# Design review: a helical minibinder for an archaeal RNA-processing protein

## The starting design and how it sat

The target was an RNA-processing protein from a Micrarchaeota archaeon, and the starting design was a 63-residue minibinder. All structures and binding effects described here were computed, and none should be taken as an experimental finding.

Target sequence: MMEMIRIPEERVGELIGEEGKNKKRIEEHFDVKISVKDEGEVTIEGEGADAFFAKDVVHAIGRGFKMGEAVKLFKDNYLFHVIDLRDQFNTDNARKRMKGRVIGEKGKIKTEIEQSTDADLCIYGHTVAIIAPAEMMEFAKEAVFKILDGAPHTTVLNYLKKVRGVKLAIKLKG

Starting binder sequence: MTLEELEKLLKSLQEAKKFFLNLRKEAEKAGDPAGAKIISKIIRFVNHAIGQTDSLIRRKKAQ

Structure prediction before any mutation:
Amino acid sequence: MMEMIRIPEERVGELIGEEGKNKKRIEEHFDVKISVKDEGEVTIEGEGADAFFAKDVVHAIGRGFKMGEAVKLFKDNYLFHVIDLRDQFNTDNARKRMKGRVIGEKGKIKTEIEQSTDADLCIYGHTVAIIAPAEMMEFAKEAVFKILDGAPHTTVLNYLKKVRGVKLAIKLKG
Amino acid sequence: MTLEELEKLLKSLQEAKKFFLNLRKEAEKAGDPAGAKIISKIIRFVNHAIGQTDSLIRRKKAQ
């Protein structure tokens, strides 16, 4: 099975890592072969679904995550999702405004989403990318979507209080 | 697909994800790591399908 993905050229260094260590870690964990061109074209070859799952890690690095964050996707209970702001917003100004709203003053909204959902958020280019526990991914996505749909930050913060309660309930059941 | 059909598909995928999350939890409690691993792969595929469906819905709503 062969998967192909293009990442921004400036992210190639992070994908490869010092002395190739990041690329090698991904290759060894998923049992895949990764080929990277300097312009950011990445080819992933592996058996069955291995290339498909390794592609999530490559994609996360391409959307601005550091390798240290992207390695969470080596764990079976972590998921990856990319919200493409171009899906909903046609102008650079609208997308810039929405990125600012997701981050919030001094990063407070981004931090509150991350802490309430145990997610990592990365705002890069035209995307908001999310790495989160499988049980929390939809809550992290909903918090971001509420912002994109125009909800005031107070509404989002109240939602996140509820999410923290749900997270606790999940921990107590299991 | 129409917006209505996409929204129905999204709901079905989200319900499937919840089902498999619960099933994985039961496999973990039963001490079945091989079963939990298979279910984790299924969850990753469903998560991708949800993401693609979300993107299509949001594009249609923005038009």
């Amino acid at each position: 099975m062969m998967e192909m993905i293009r990442i921004p050229e400036e992210r190639v260094g992070e994908l490869i890592g010092e002395e190739g260590k990041n690329k090698k870690r991904i290759e060894e964990h998923f049992d895949v072969k990764i080929s990277v061109k300097d312009e950011g074209e990445v080819t992933i070859e592996g058996e069955g679904a291995d290339a498909f799952f390794a592609k999530d890690v490559v994609h996360a690095i391409g959307r601005g995550f550091k390798m240290g964050e992207a390695v969470k996707l080596f764990k079976d209970n972590y998921l990856f999702h990319v919200i493409d702001l171009r899906d909903q917003f046609n102008t650079d100004n609208a997308r810039k405004r929405m990125k600012g709203r997701v981050i919030g003053e001094k990063g407070k909204i981004k931090t509150e989403i991350e802490q309430s959902t145990d997610a990592d958020l990365c705002i890069y280019g035209h995307t908001v990318a999310i790495i989160a526990p499988a049980e929390m991914m939809e809550f992290a996505k909903e918090a971001v979507f509420k912002i994109l749909d125009g909800a005031p930050h107070t509404t989002v913060l109240n939602y996140l209080k509820k999410v923290r309660g749900v997270k606790l309930a999940i921990k107590l059941k299991g | 697909m129409t917006l209505e059909e996409l929204e129905k598909l999204l709901k079905s995928l989200q319900e499937a994800k919840k089902f498999f999350l619960n099933l994985r939890k039961e496999a973990e409690k039963a001490g079945d790591p091989a079963g939990a691993k298979i279910i984790s792969k299924i969850i990753r595929f469903v998560n991708h399908a949800i993401g693609q469906t979300d993107s299509l819905i949001r594009r249609k709503k923005a038009q």

The binder's second helix supplied most of the interface. Its Lys41, Arg44, Phe45 and His48 gathered around an aromatic patch formed by target Phe52 and Phe53, with His48 also hydrogen bonding to target Asp56. In the middle, binder Ile43 and Asn47 lay against target Leu79, on a strand. Further along, binder Asp54 and Arg58 rested on target Phe145 and formed salt bridges with target Lys141 and Asp149, respectively.

The first helix ran beside an acidic stretch. Binder Lys17 paired with target Glu138 and binder Arg24 with target Glu135, while Leu21, between them, leaned on target Ala134 and Glu135.

## The acidic flank at target Glu138

According to the prediction, Gln14Lys + Lys18Gln made the binder better at holding the target than the starting design. Both mutations were in the first helix. Gln14 had only grazed target Glu138, whereas lysine formed a salt bridge with it. Position 18 made no lasting contact in either form. The added charge pair was the likelier source of the gain, although neither mutation was tried alone. Both were carried forward, and this design became the current lead.

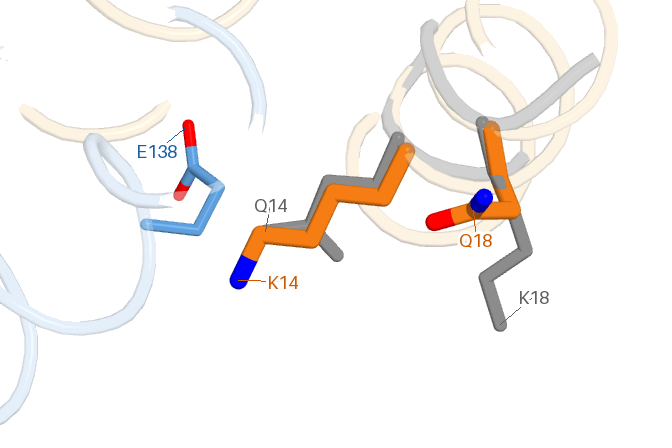
Gln14Lys + Lys18Gln with target Glu138, showing old side chains in gray, new ones in orange and the target in blue. Dashes in these pictures mark polar contacts in a single prediction; only those that persist from model to model count as bonds in the text.

## The second helix, from target Phe145 to Phe53

Carrying Ile50Ala + Gly51Lys + Ser55Phe + Arg59Lys, the binder was expected to attach far less firmly than the current lead. Binder Ile50 and Gly51 had sat just within reach of the target, while Ser55 had hydrogen bonded to target Asp87 and Arg59 had formed a salt bridge with it. The variant could not be placed reliably, so its contacts were unknown. Phenylalanine cannot replace serine's hydrogen bond, and a lysine at position 51 may have been crowded or repelled near target Lys141.

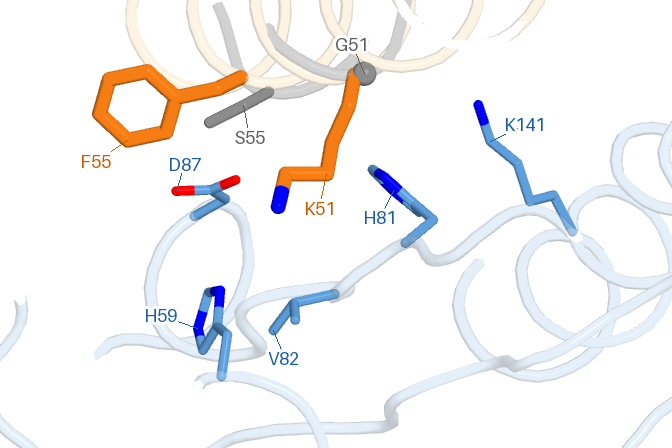
Gly51Lys + Ser55Phe laid onto the earlier design's pose, with target His59, His81, Val82, Asp87 and Lys141.

The modelled affinity of Asp54Asn + Arg58Val came out far behind that of the current lead. These mutations removed the charges that had paired with target Lys141 and Asp149. The binder settled in a different pose, where Asn54 only brushed target Glu138 and Val58 had no regular partner. Packing on target Phe145 and the hydrogen bond from Arg58 to target Gln88 also went, suggesting that the original pair had helped fix this end of the helix.

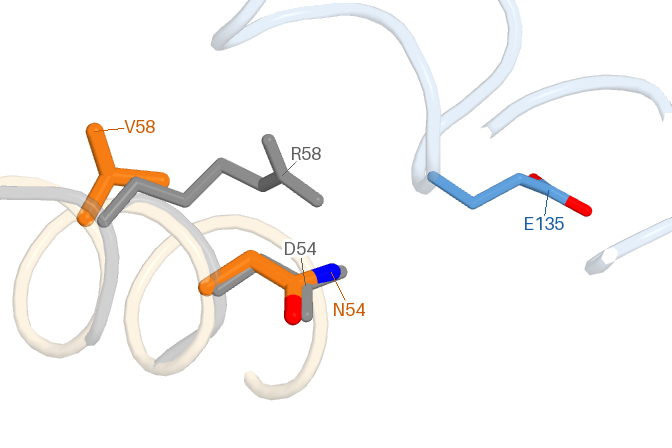
Asp54Asn + Arg58Val with target Glu135, the old binder laid onto the new pose.

Arg24Gln + Lys37Asn + Phe45Ile + Arg59Met sharply lowered predicted affinity. Binder Phe45 had spanned target Ala49, Phe52 and Phe53, but the smaller isoleucine reached only Phe53. Gln24 gave up arginine's contact with target Asn77 and its salt bridge to Glu135, and Met59 still lay on target Asp87 without a charge to pair with it. Position 37 stayed marginal. Reduced aromatic packing and lost salt bridges could both have contributed.

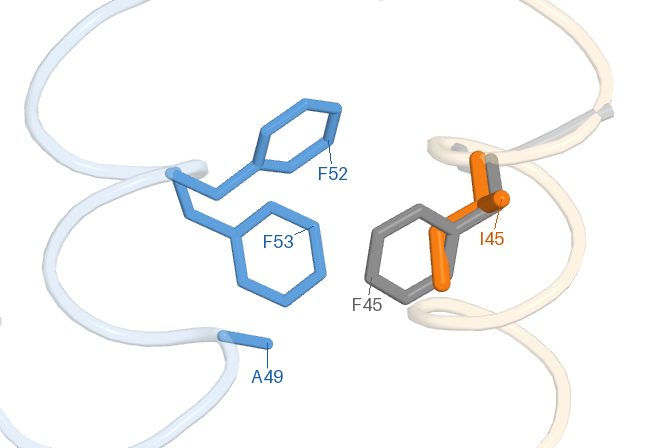
Phe45Ile with target Ala49, Phe52 and Phe53.

For Asp54Lys + Arg58Thr, the computed verdict was strongly detrimental. No dependable pose emerged, leaving only the old geometry as a guide. There, Lys54 would have faced target Lys141, turning an attraction into a repulsion. Threonine at position 58 was uncharged and probably too short to reproduce arginine's reach across target Phe145 to Asp149.

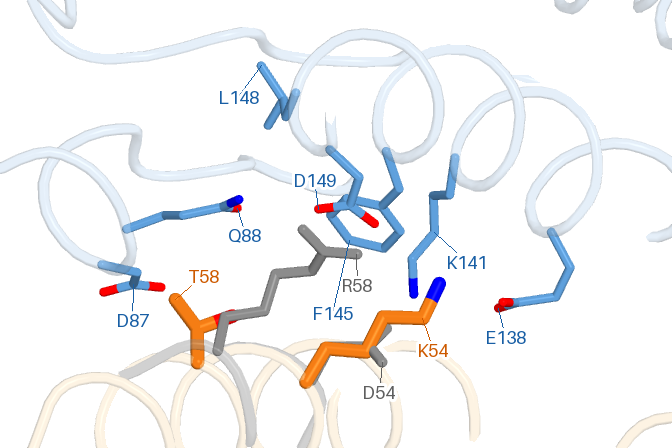
Asp54Lys + Arg58Thr laid onto the earlier design's pose, with target residues including Gln88, Lys141, Phe145 and Asp149.

## The aromatic patch and its neighbouring loop

The prediction was that Lys14Tyr + Arg44Asp + Phe45Ile + Arg58Asn made the binder far worse at holding the target. In the current lead, Arg44 had lain along target Phe53 and Leu79 and hydrogen bonded to the backbone of target Leu73 and Lys75. The variant adopted another pose, with Tyr14, Asp44 and Asn58 all lacking stable contacts and Ile45 displaced to target Phe139 and Ile170. Widely separated interactions had gone together, so no single mutation could be blamed.

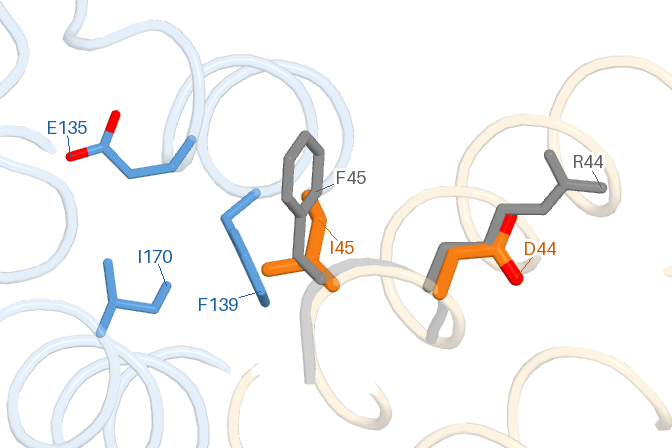
Arg44Asp + Phe45Ile with target Glu135, Phe139 and Ile170, the old binder laid onto the new pose.

With Lys17Gln + Lys29Met + Arg44Glu + Arg58Lys, the binder was predicted to attach much less firmly. Its placement was too uncertain to yield new contacts. Glutamate could not have donated the hydrogen bonds that Arg44 gave to the target backbone, and Gln17 lacked the charge for target Glu138. Lys58 kept a positive charge but lost arginine's broad, flat end, while Lys29 had not been engaged with the target.

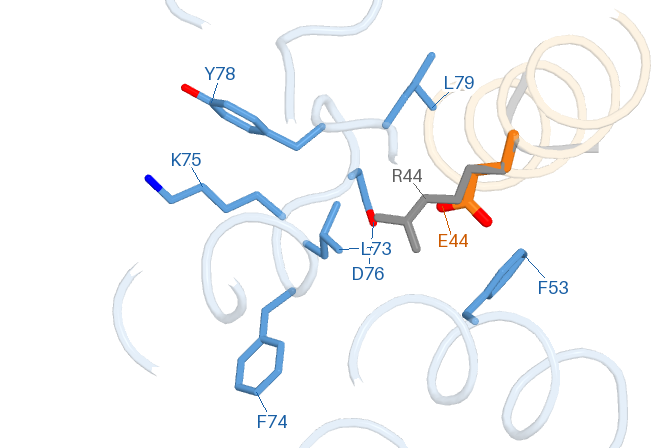
Arg44Glu laid onto the earlier design's pose, with target residues including Phe53, Leu73, Lys75, Asp76 and Leu79.

## Where both helices meet the target

Set against the current lead, Leu21Pro + Lys41Glu came out far behind in computed affinity. Glu41 still rested on target Phe53, as lysine had, but Pro21 lost leucine's contacts with target Ala134 and Glu135. Nearby binder Arg24 also lost its salt bridge to Glu135, consistent with proline distorting the first helix. Added packing between binder Arg58 and target Gln88 did not compensate, and the cost of the charge reversal at position 41 could not be separated out.

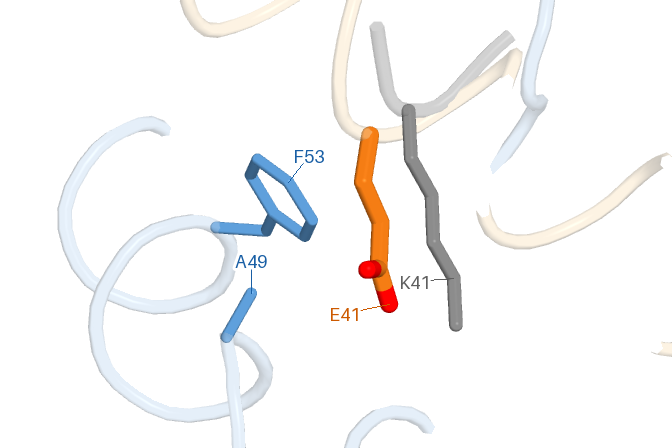
Lys41Glu with target Ala49 and Phe53.

The modelled effect of Lys17Gly + Lys37Val + Asp54Arg + Ser55Thr was a large drop in affinity. The variant had no trustworthy pose. In the earlier one, Arg54 would have put a positive charge beside target Lys141, and Gly17 would have removed a salt bridge to target Glu138. Glycine and the beta-branched valine and threonine may also have weakened the helices, even though Thr55 retained a hydroxyl for target Asp87.

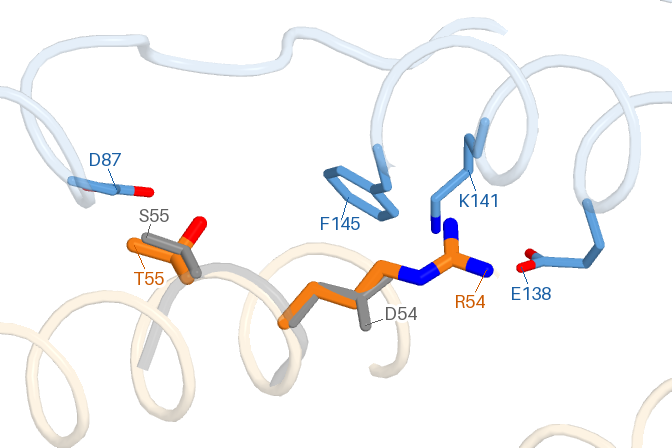
Asp54Arg + Ser55Thr laid onto the earlier design's pose, with target Asp87, Glu138, Lys141 and Phe145.

Ile43Ala + Ile50Phe was judged highly detrimental to predicted binding. Ala43 lost isoleucine's packing on target Leu79 and merely skimmed target Asp76. Position 50, previously in light contact with target Glu138 and Lys141, now pressed a ring against Ala134 and Glu135. Binder Lys41 gained a salt bridge with target Asp50, but binder Lys14 lost its bridge to Glu138 and Leu21 its contact with Ala134. Shifting bulk along the second helix may have pushed the first out of position.

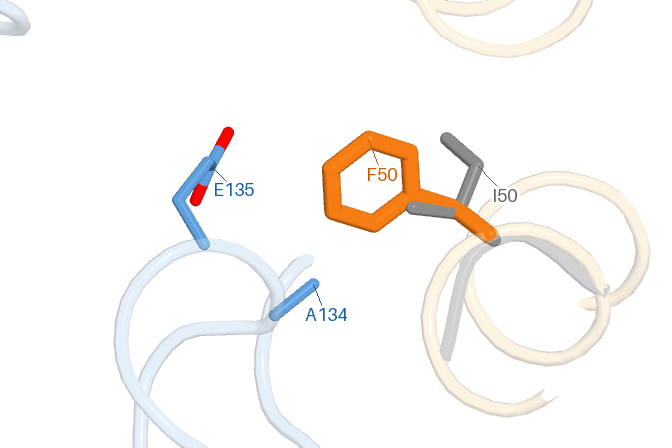
Ile50Phe with target Ala134 and Glu135, the old binder laid onto the new pose.

## Around target Phe52 and Asp56

According to the prediction, Lys17Phe + Ser40Ala + Arg44Phe + Asp54Glu made the binder better at holding the target. Phe17 exchanged the salt bridge with target Glu138 for packing on target Leu79, leaving binder Lys14 to pair with that glutamate. Phe44 gave up arginine's backbone hydrogen bonds and settled against target Phe52, Phe53 and Asp56.

Ala40 stayed on target Asp76. Glu54 kept aspartate's contacts with target Lys141 and Phe145, and remained close to the like-charged Glu138. Greater burial of nonpolar surface was one possible explanation, but the gain belonged to the set. All four mutations were carried forward in the new current lead.

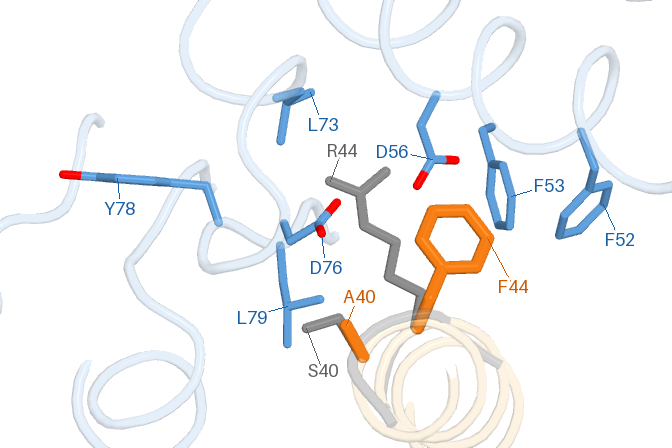
Ser40Ala + Arg44Phe with target residues including Phe52, Phe53, Asp56, Asp76 and Leu79.

Carrying Phe44Tyr + Phe45His, the binder was expected to attach less firmly than this lead. Tyr44 preserved the ring's packing and added a hydrogen bond to target Asp56. His45, smaller and more polar than phenylalanine, kept target Phe52 but lost Ala49 and Phe53. The lost packing plausibly outweighed the new bond, although burying the tyrosine hydroxyl could have carried its own cost.

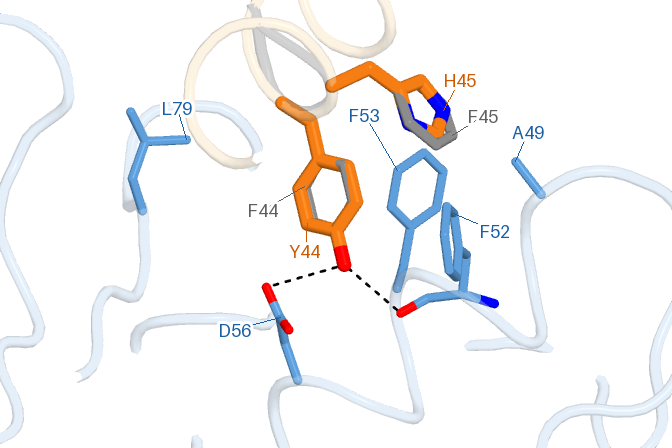
Phe44Tyr + Phe45His with target Ala49, Phe52, Phe53, Asp56 and Leu79.

## Along the strand at target Leu79

The predicted affinity of Asn47Met + Glu54Thr fell far behind that of the current lead. Met47 stayed on target Leu79 and reached target Met137, but lost asparagine's hydrogen bond to the backbone of target Phe80. Thr54 kept contact with target Phe145 without the salt bridge to Lys141. Extra nonpolar contact apparently could not make up for these polar interactions.

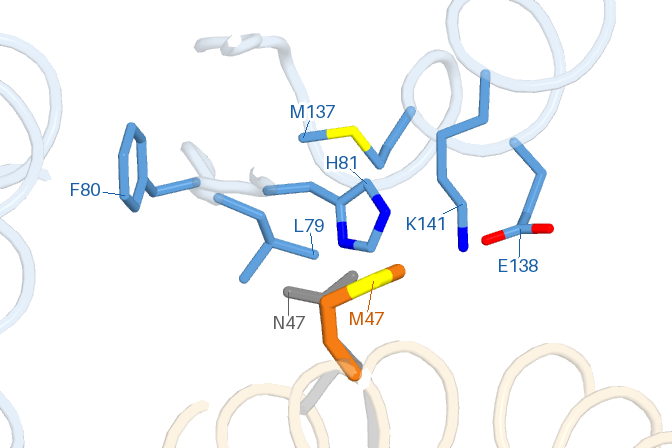
Asn47Met with target residues including Leu79, Phe80, His81 and Met137.

Lys41Tyr + Gly51Tyr greatly lowered computed affinity. Tyr41 remained on target Phe53. Where Gly51 had scarcely reached target His81, tyrosine packed against both His81 and Val82, and binder Glu54 gained a hydrogen bond to that histidine. These contacts did not explain the loss. One possibility was that glycine allowed a close approach to the strand that a large ring strained.

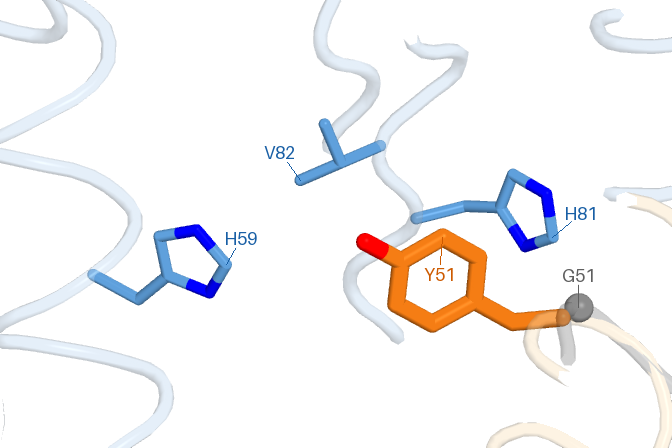
Gly51Tyr with target His59, His81 and Val82.

For Asn47Leu + Gly51Tyr, the modelled verdict was severely detrimental. This design could not be positioned with confidence. Leucine resembles asparagine in size, but its side chain could not have hydrogen bonded to the backbone of target Phe80. That loss, bulk at position 51, or both may have unsettled the fit along the strand.

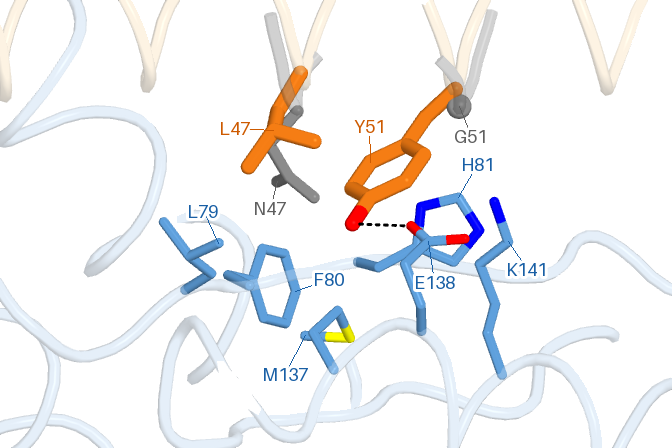
Asn47Leu + Gly51Tyr with target residues including Leu79, Phe80, His81 and Lys141.

By prediction, Phe17Leu + Phe44Arg left the binder about as good at holding the target as the current lead. Leu17 lay against target Glu138 in place of Leu79. Arg44 gave up target Phe52 and Asp56, kept Phe53, and hydrogen bonded to the backbone of target Leu73, Lys75 and Tyr78. The phenylalanine pair was therefore replaceable, which cautioned against crediting the earlier gain to those rings alone. The current lead was retained.

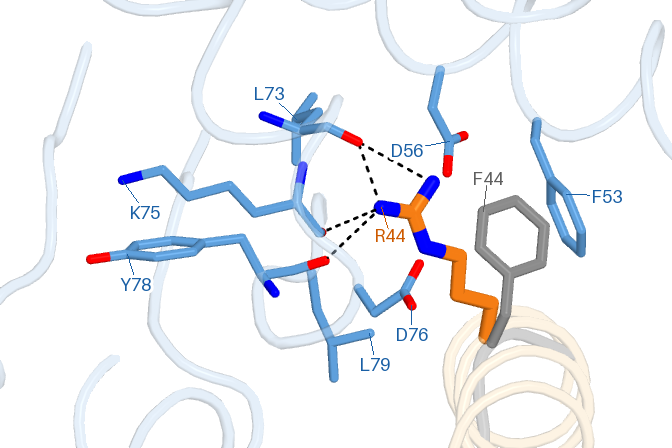
Phe44Arg with target residues including Phe53, Asp56, Leu73, Lys75 and Tyr78.

With Lys37Arg + Ala40Gly + Ile43Val + Asn47Pro, the binder was predicted to attach far less firmly. Arg37 and Gly40 lost touch with target Asp76, and Val43 only grazed target Leu79 and Ala134. Pro47 stayed on Leu79 without the hydrogen bond to target Phe80. Binder Arg24 and Lys41 also came away from target Asn77 and Phe53, respectively. Such widespread losses suggested that glycine and proline had disturbed the second helix.

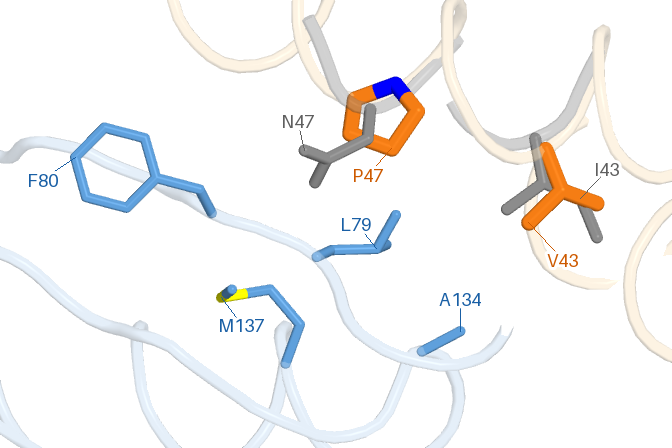
Ile43Val + Asn47Pro with target Leu79, Phe80, Ala134 and Met137.

## The whole interface

The best design carried Gln14Lys + Lys17Phe + Lys18Gln + Ser40Ala + Arg44Phe + Asp54Glu. Its predicted binding was far better than that of the starting design, and its interface was modelled with confidence.

Final binder sequence: MTLEELEKLLKSLKEAFQFFLNLRKEAEKAGDPAGAKIIAKIIFFVNHAIGQTESLIRRKKAQ

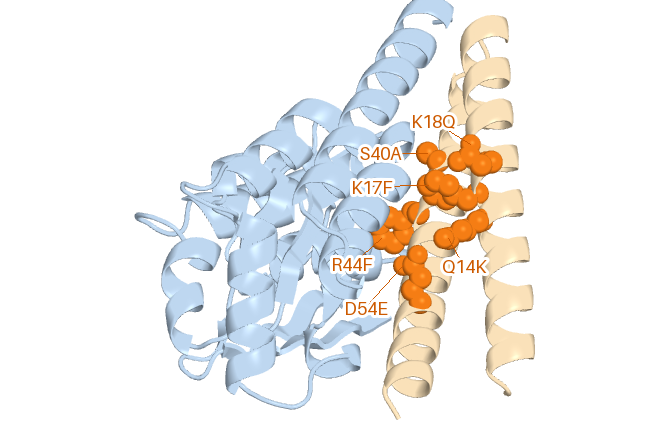
The whole final complex, with the target in pale blue, the binder in pale orange and side chains that differ from the start as orange spheres.

## What the target wants from a binder

Because mutations always came in groups, preferences at single positions remained inferences. At the target's aromatic patch, the predictions favored phenylalanine at binder position 45, with position 44 offering either a phenylalanine for packing or an arginine for backbone hydrogen bonds. Binder His48 also contacted this patch but was never varied. Along the target strand, they favored the bulk of binder Ile43, the hydrogen-bonding amide of Asn47 and the small size of Gly51.

Around target Phe145, the favored binder had an acidic residue at position 54 for target Lys141 and arginine at 58 for target Asp149, with binder Ser55 and Arg59 beside target Asp87. On the first helix, it had Lys14 facing target Glu138 and kept Leu21 and Arg24, while position 17 could be nonpolar.

The predictions went against designs with an acidic residue at binder position 44, a neutral or positive one at 54, smaller side chains at 43, 45 or 58, bulk at 51, or a nonpolar replacement for Asn47. They also disfavored designs that introduced proline or glycine into either helix.